User: The target is the cell wall hydrolase SleB domain-containing protein from Sandarakinorhabdus.

Target sequence: MALANVTSTSPPMGGQNAAEVAAATLAQDKADDAARRQAALDPKAVNCMAKVVHHEAGNQPKKGQIAVAQVLVNRVKQGFGDHVCEVANQRGQFFRLARYKPNRKSAEWAEAVAVARAVLAGDVPDHSKGALYFRATWKPANAFFRSRTKVTRLDDHVFYR

Starting minibinder: QFYEAYGERSPRRRRIARELYEAFADVPERLVRRMANNPSEEHLERLVELRRRGVSAEELIRLFRRYIAYVVYGEDVEDADEVFLADLEALAAR

Structure prediction before any mutation:
Amino acid sequence: MALANVTSTSPPMGGQNAAEVAAATLAQDKADDAARRQAALDPKAVNCMAKVVHHEAGNQPKKGQIAVAQVLVNRVKQGFGDHVCEVANQRGQFFRLARYKPNRKSAEWAEAVAVARAVLAGDVPDHSKGALYFRATWKPANAFFRSRTKVTRLDDHVFYR
Amino acid sequence: QFYEAYGERSPRRRRIARELYEAFADVPERLVRRMANNPSEEHLERLVELRRRGVSAEELIRLFRRYIAYVVYGEDVEDADEVFLADLEALAAR
């Protein structure tokens, strides 16, 4: 008796119509494309961006973390530097990219990495509205920020162009 | 946590940036803007000083590109600013 021949003749209970199958195939294709984009990311860019996200927005909701990460992308586009790590190194004198040692086992770090990967892959909407700068909401705007255009506020950050 | 990114430049940094643009007027503006935005104020002052003493723009740009390579590809514990300073001092000693 050939047991293998019988397993292919009993269709599962309940089938999917053609529209349901097509929708499932499209969803899988999108997931596969996203996985390829994630695998192609520059690990140095991911690490530098994650450090900025964790340091500057580690206690913020995800949308605010995405916007902070997007400021780095916007600065590369605007010629501040040719790489995310170059731009990230332009931070103030109290934050040294190379000397920042996040707890890489923390959930907050894993979240910062996930945000960095999503932003670098282009897999999230623009929440920064093209911002090049941001400040904490509880810090009064200094002369520099007063000379810039406020473009959005997300929780504890105000974003400027 | 710090919530400020890339705010107002200090008066020192604004002055040095202006001097950098003047000393590197023969260099494409985009590259000079990158040079103005990354190294420390102290290192930028040294860069301008060397340029004014007659060191070629090409040589100084090579040191800047090496500095950025360390920022991008260096080890997490390596301080790109220390590498850049060492390069500037070695050049100054020639």
């Amino acid at each position: 008796m050939a047991l293998a021949n019988v397993t292919s003749t009993s269709p599962p209970m309940g089938g999917q119509n053609a529209a349901e199958v097509a929708a499932a195939t499209l969803a899988q294709d999108k997931a596969d494309d996203a996985a390829r984009r994630q695998a192609a990311l520059d690990p140095k860019a991911v690490n530098c961006m994650a450090k900025v996200v964790h340091h500057e927005a580690g206690n913020q909701p995800k949308k605010g973390q995405i916007a902070v990460a997007q400021v780095l992308v916007n600065r590369v586009k605007q010629g501040f530097g040719d790489h995310v790590c170059e731009v990230a190194n332009q931070r103030g004198q109290f934050f040294r990219l190379a000397r920042y040692k996040p707890n890489r086992k923390s959930a907050e770090w894993a979240e910062a990495v996930a945000v960095a990967r999503a932003v670098l892959a282009g897999d999230v909407p623009d929440h920064s509205k093209g911002a090049l700068y941001f400040r904490a909401t509880w810090k009064p705007a200094n002369a520099f920020f007063r000379s810039r255009t406020k473009v959005t506020r997300l929780d504890d950050h105000v974003f400027y162009r | 946590q710090f919530y400020e990114a890339y705010g107002e430049r200090s008066p020192r940094r604004r002055r040095i940036a202006r001097e950098l643009y003047e000393a590197f007027a023969d260099v494409p503006e985009r590259l000079v803007r990158r040079m103005a935005n990354n190294p420390s104020e102290e290192h930028l002052e040294r860069l301008v000083e060397l340029r004014r003493r007659g060191v070629s723009a090409e040589e100084l740009i090579r040191l800047f590109r090496r500095y950025i390579a360390y920022v991008v590809y260096g080890e997490d514990v390596e301080d790109a600013d220390e590498v850049f300073l060492a390069d500037l001092e070695a050049l100054a000693a020639r």

All structures and binding outcomes here are computed predictions rather than measurements. What does Y3I/E4W/R34M/V77D do to the binder?

Advisor: It is predicted to diminish binding sharply, and no reliable bound structure emerges. In the starting binder, R34 on helix 2 forms salt bridges with target D82 and E86, while loop residue E4 pairs with target K139. Neither methionine nor tryptophan carries the necessary charge, which may explain the loss, though no mutation is isolated.

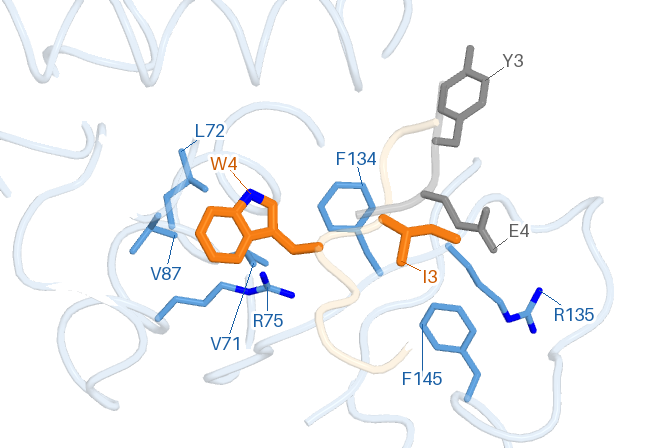
Y3I and E4W are overlaid on the starting pose near target R75, F134 and F145, with old side chains gray, new ones orange and target residues blue. Throughout, dashed lines are the polar contacts of just the one model drawn; the text counts only contacts that most of the models share.

User: What about Q1E/F2I/Y3E/V77D?

Advisor: Predicted binding is about the same, so the starting design remains the current lead. Binder positions 2 and 3 let go of target E56, while binder E8 gains a hydrogen bond to target N142. The first few residues appear tolerant of change.

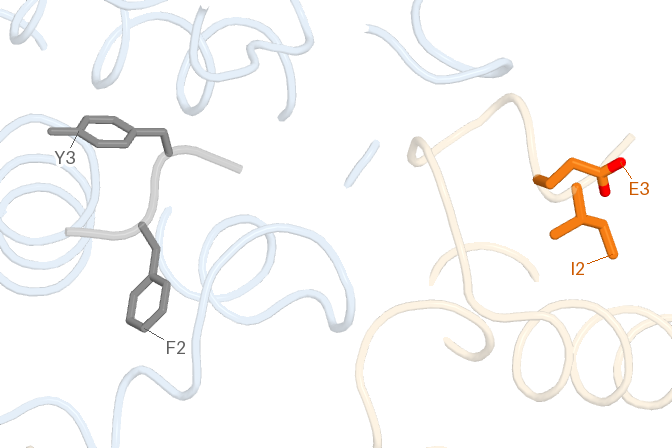
Y3E and F2I are shown with the old binder laid onto the new pose.

User: How does Q1M/Y6E/N37Y/D81Y fare?

Advisor: This variant is less likely to bind, by the model, and its placement is uncertain. It removes the binder's Y6 ring from target R75 and Y133, enlarges binder N37 beside target Q90, and neutralizes binder D81, the partner of target R96. Any of these could contribute.

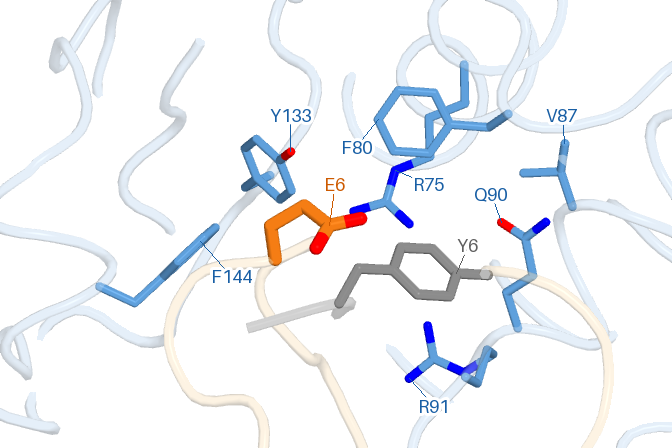
Y6E is overlaid on the earlier pose near target R75, F80 and Y133.

User: And E4A/R9W/P39Y/A80P?

Advisor: Together they are predicted to boost binding, and this variant becomes the current lead. Binder position 4 gives up its salt bridge to target K139, but as alanine it nestles against target F94 and F134 and makes backbone hydrogen bonds to R75 and F134. A smaller side chain may let the loop settle closer. Binder W9 makes no lasting contact, and Y39 and P80 only graze the target, but the credit cannot be divided.

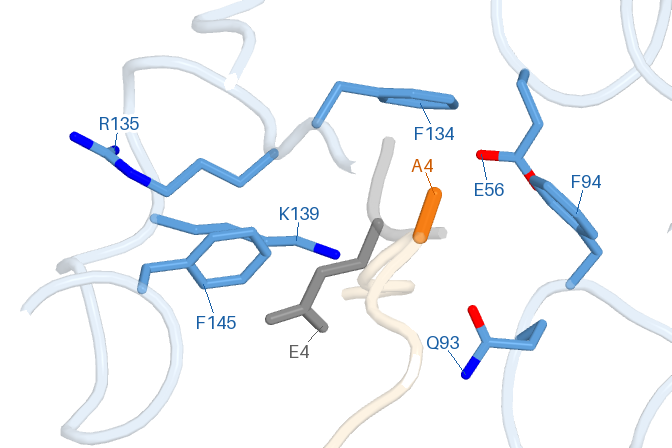
E4A is shown among target F94, F134 and K139.

User: What happens with E8P/R34L/Y67H/E75D?

Advisor: By the model, the binder is much less likely to bind, and it has no dependable pose. Leucine cannot reproduce binder R34's salt bridges to target D82 and E86. On helix 4, histidine may be too short to keep binder Y67's hydrogen bond to target R91. Both are plausible causes.

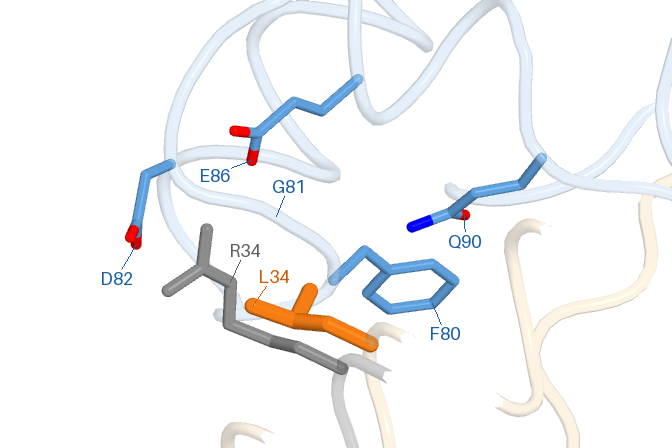
R34L is shown beside target D82 and E86.

User: What does V72L do alone?

Advisor: It is predicted to diminish binding. Binder V72, on helix 4, rests against target H83 and C85, and leucine touches the same residues. The contacts do not explain the difference, though the compact, branched valine may fit better.

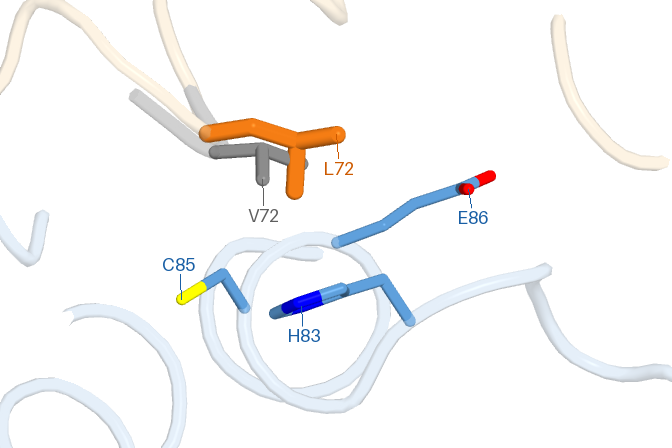
V72L is shown with target H83, C85 and E86.

User: How about Y6F/R30E/R33I/N38A?

Advisor: The variant is about as likely to bind, by the model, and is not carried forward. Binder F6 still lies against target Q93, and binder A38 keeps the backbone hydrogen bond to target R91, which needs no particular side chain. Binder R30's salt bridge to target D82 and N38's hydrogen bond to target E86 disappear, suggesting that both are dispensable in this combination.

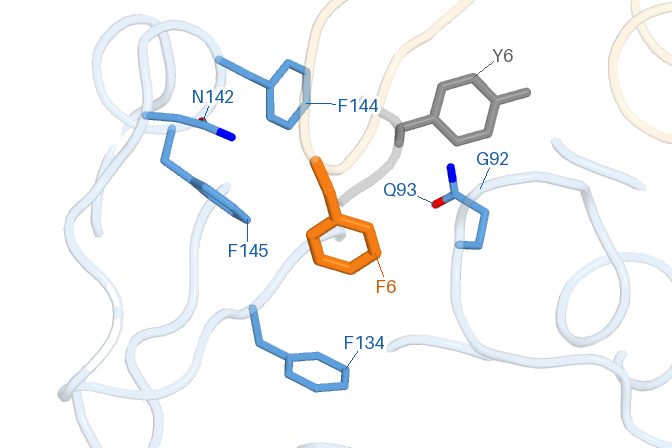
Y6F is shown near target Q93, F134 and F144, with the old binder laid onto the new pose.

User: And F2H?

Advisor: It leaves predicted binding essentially unchanged, and the current lead stays. This binder loop residue moves from target E56 to neighboring H55, while binder Y6 loses its backbone hydrogen bond to target Q93. Again, the tip of the chain seems permissive.

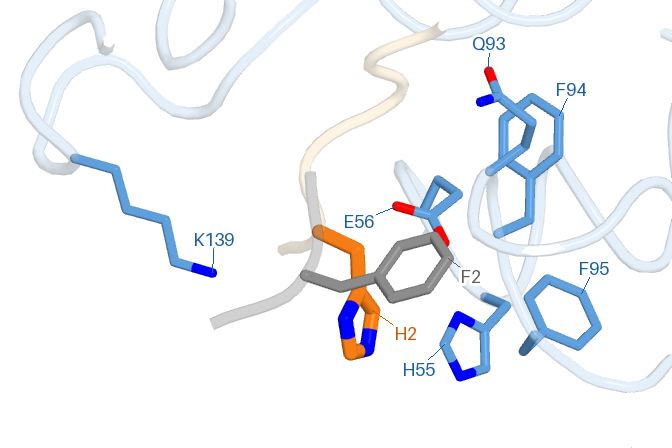
F2H is shown near target H55 and E56.

User: What is the outcome for R34N?

Advisor: This mutation alone is predicted to diminish binding greatly, leaving no trustworthy pose. Binder R34 reaches target D82 and E86 with a long, positively charged side chain, whereas asparagine is short and neutral. Along with the variants containing methionine or leucine here, this suggests that the acidic patch needs arginine's charge and reach.

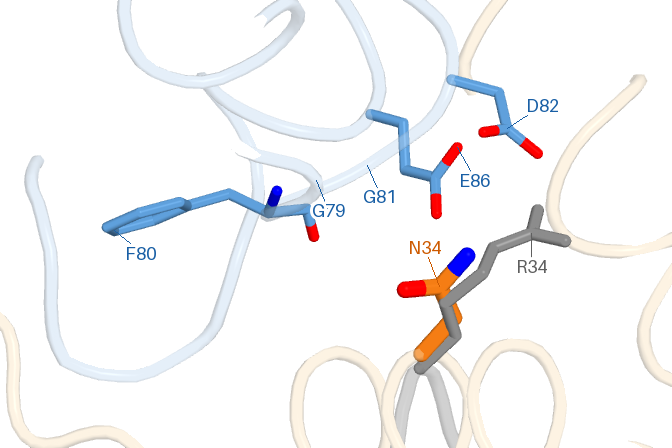
R34N is shown with target G81, D82 and E86.

User: What about F2L/S40Y/V72E/D76Y?

Advisor: The variant is far less likely to bind, by the model, and cannot be placed reliably. Binder loop residue D76 loses the charge that pairs with target K51 and R104. V72E also puts a carboxylate where valine sits against target H83 and C85, and burying a charge is usually costly. Their separate effects are unknown.

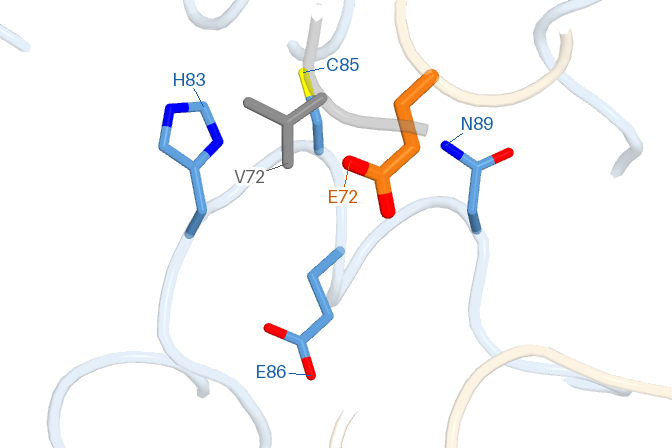
V72E is shown near target H83, C85 and E86.

User: How does A5S/E8L/R13W/N37T compare?

Advisor: It is predicted to diminish binding. Binder A5 lies against target F144 and F145 and bonds through its backbone to Q93, whereas serine only brushes F144. Binder W13 leans on target R91 and binder T37 hydrogen-bonds to target Q90, but the pose shifts, and binder N38 and D81 lose their links to R91. The new contacts apparently do not make up for those displaced.

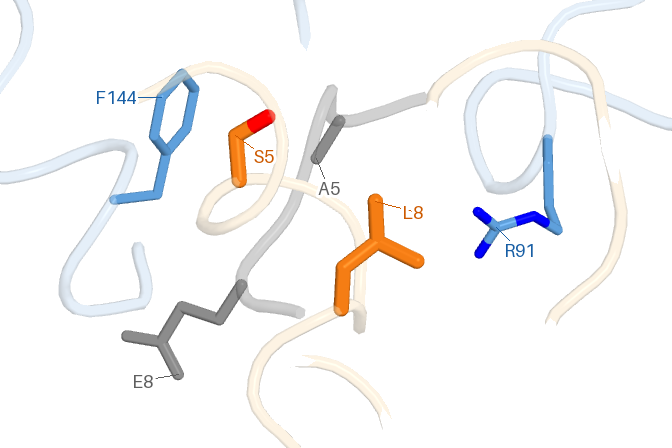
A5S and E8L are shown with target R91 and F144, the old binder laid onto the new pose.

User: What does H43S do?

Advisor: It makes the binder more likely to bind, by the model, and joins the current lead. Binder H43, on helix 3, only skims target R91, and serine has no stable contact. Elsewhere, binder E78 engages target R96 and R99 as binder D81 and D79 lose their salt bridges to them. The benefit may be indirect, perhaps from freeing room near R91.

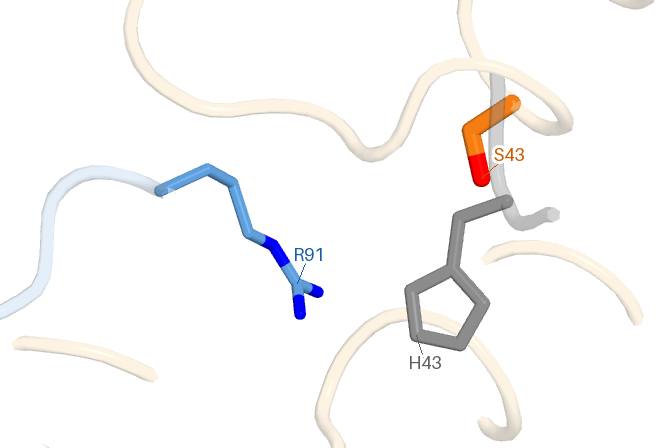
H43S is shown near target R91.

User: And Y3F/S40G/E75D?

Advisor: These loop mutations are predicted to boost binding, and all are carried forward. Binder D75 forms a salt bridge with target K44, which the longer glutamate hardly contacts, so aspartate may position the charge better. Binder F3 leaves target E56, binder G40 stays at the edge of target R91, and binder Y6 gains packing against target Q93 and Y133. E75D also appears in the unfavorable variant containing R34L, and nothing isolates its contribution.

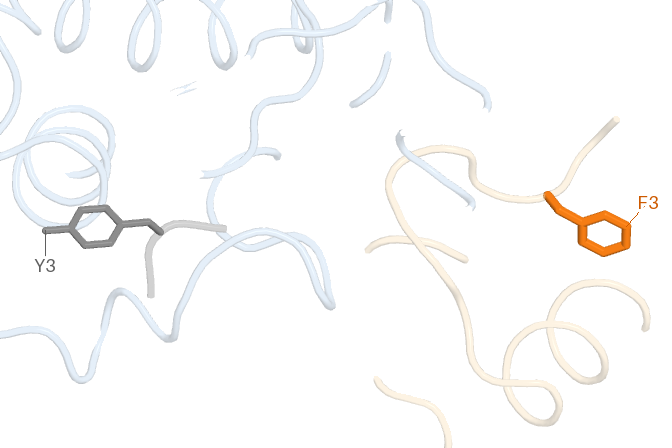
Y3F is shown with the old binder laid onto the new pose.

User: What happens with Y39A?

Advisor: The model makes this variant much less likely to bind. Either residue in this binder loop has only glancing contact with target R91, so direct contacts do not explain it. Elsewhere, binder Y6, V72 and E78 lose interactions with target Q93, C85 and R99, respectively. Tyrosine may support the binder's shape.

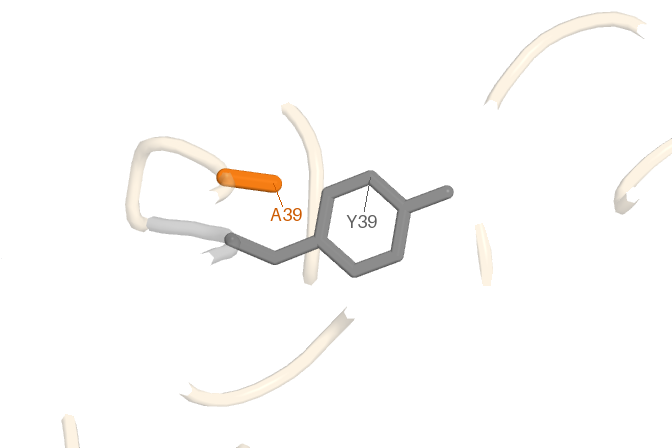
Y39A is shown on the binder.

User: How about Y6L/G7Y/P80Q?

Advisor: The combination is predicted to diminish binding strongly. Binder Y6 rests on target Q93 and Y133, while leucine lies against F144 and F145 instead. Binder Y7 adds packing with target F80, Q93 and F144, yet binder N38 loses its backbone bond to target R91. Replacing glycine and proline alters backbone flexibility, which might outweigh the added hydrophobic contact.

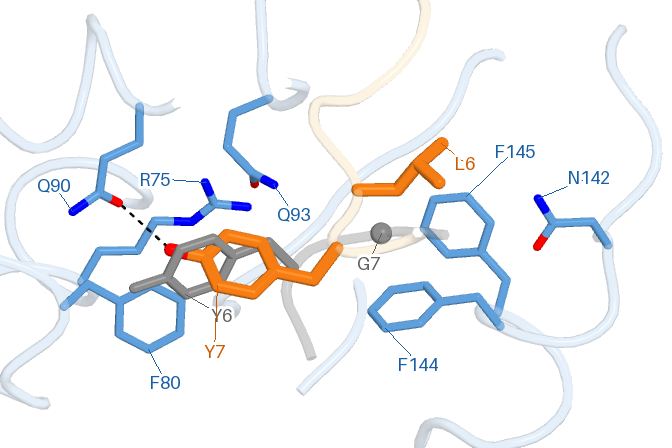
Y6L and G7Y are shown near target F80, Q93, F144 and F145, with the old binder laid onto the new pose.

User: What about G40D?

Advisor: With it, the binder is less likely to bind, by the model. Aspartate in this loop forms no salt bridge with nearby target R91. Binder D76, D79 and D81 gain salt bridges elsewhere, but binder N38 and Y67 lose their hydrogen bonds to R91, and binder V72 leaves target C85. Those contacts seem to matter more than the added charge pairs.

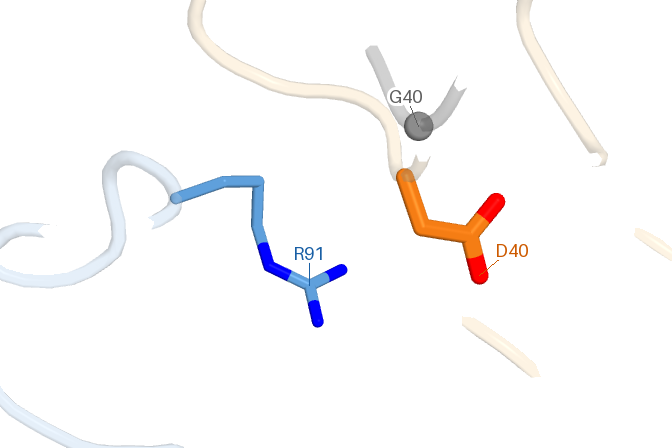
G40D is shown beside target R91.

User: And R13M?

Advisor: It is predicted to diminish binding substantially. Binder R13, on helix 1, lies against target R91, and so does methionine. However, the pose shifts, and binder N38 and Y67 again lose their hydrogen bonds to R91. Arginines can stack despite their like charges, so R13 may help orient R91. The variant containing R13W shifts too.

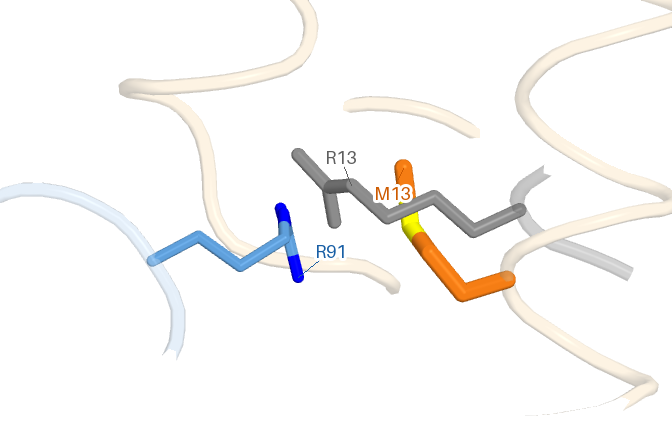
R13M is shown next to target R91.

User: Which design is best overall, and what does this target want from a binder?

Advisor: The best carries Y3F/E4A/R9W/P39Y/S40G/H43S/E75D/A80P. By the model, it is far more likely to bind than the start, and its interface is predicted with confidence.

Its sequence is: QFFAAYGEWSPRRRRIARELYEAFADVPERLVRRMANNYGEESLERLVELRRRGVSAEELIRLFRRYIAYVVYGDDVEDPDEVFLADLEALAAR

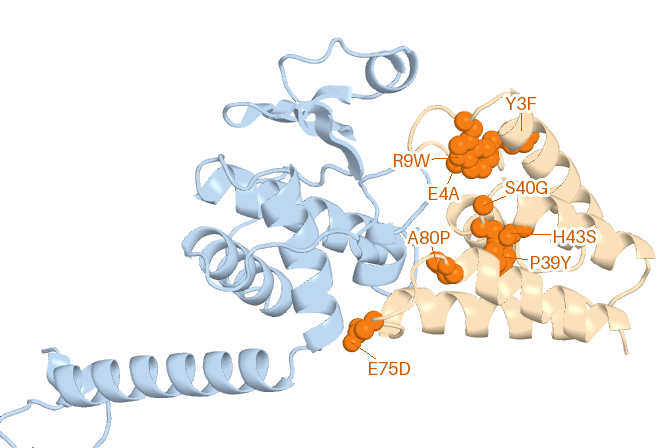
The final complex shows the target in pale blue and the binder in pale orange, with side chains that differ from the start as orange spheres.

The predictions favor arginine at binder position 34, facing target D82 and E86. They also favor a network around target R91, comprising backbone hydrogen bonds from binder N37 and N38, a hydrogen bond from Y67, packing from R13 and a salt bridge from D81. On helix 4, the binder's nonpolar I68, V71 and V72 cover target E86, N89, H83 and C85. Acidic binder D75 and E78 meet target K44 and R99, and aromatic binder Y6 rests on target Q93 and Y133. At the binder's margins, tyrosine is preferred at 39 and small, neutral residues at 40 and 43.

The predictions argue against removing the charge at binder position 34, replacing R13, trimming Y39, or putting a larger or charged residue at 72. They also disfavor new contacts that come at the expense of the hydrogen bonds to target R91.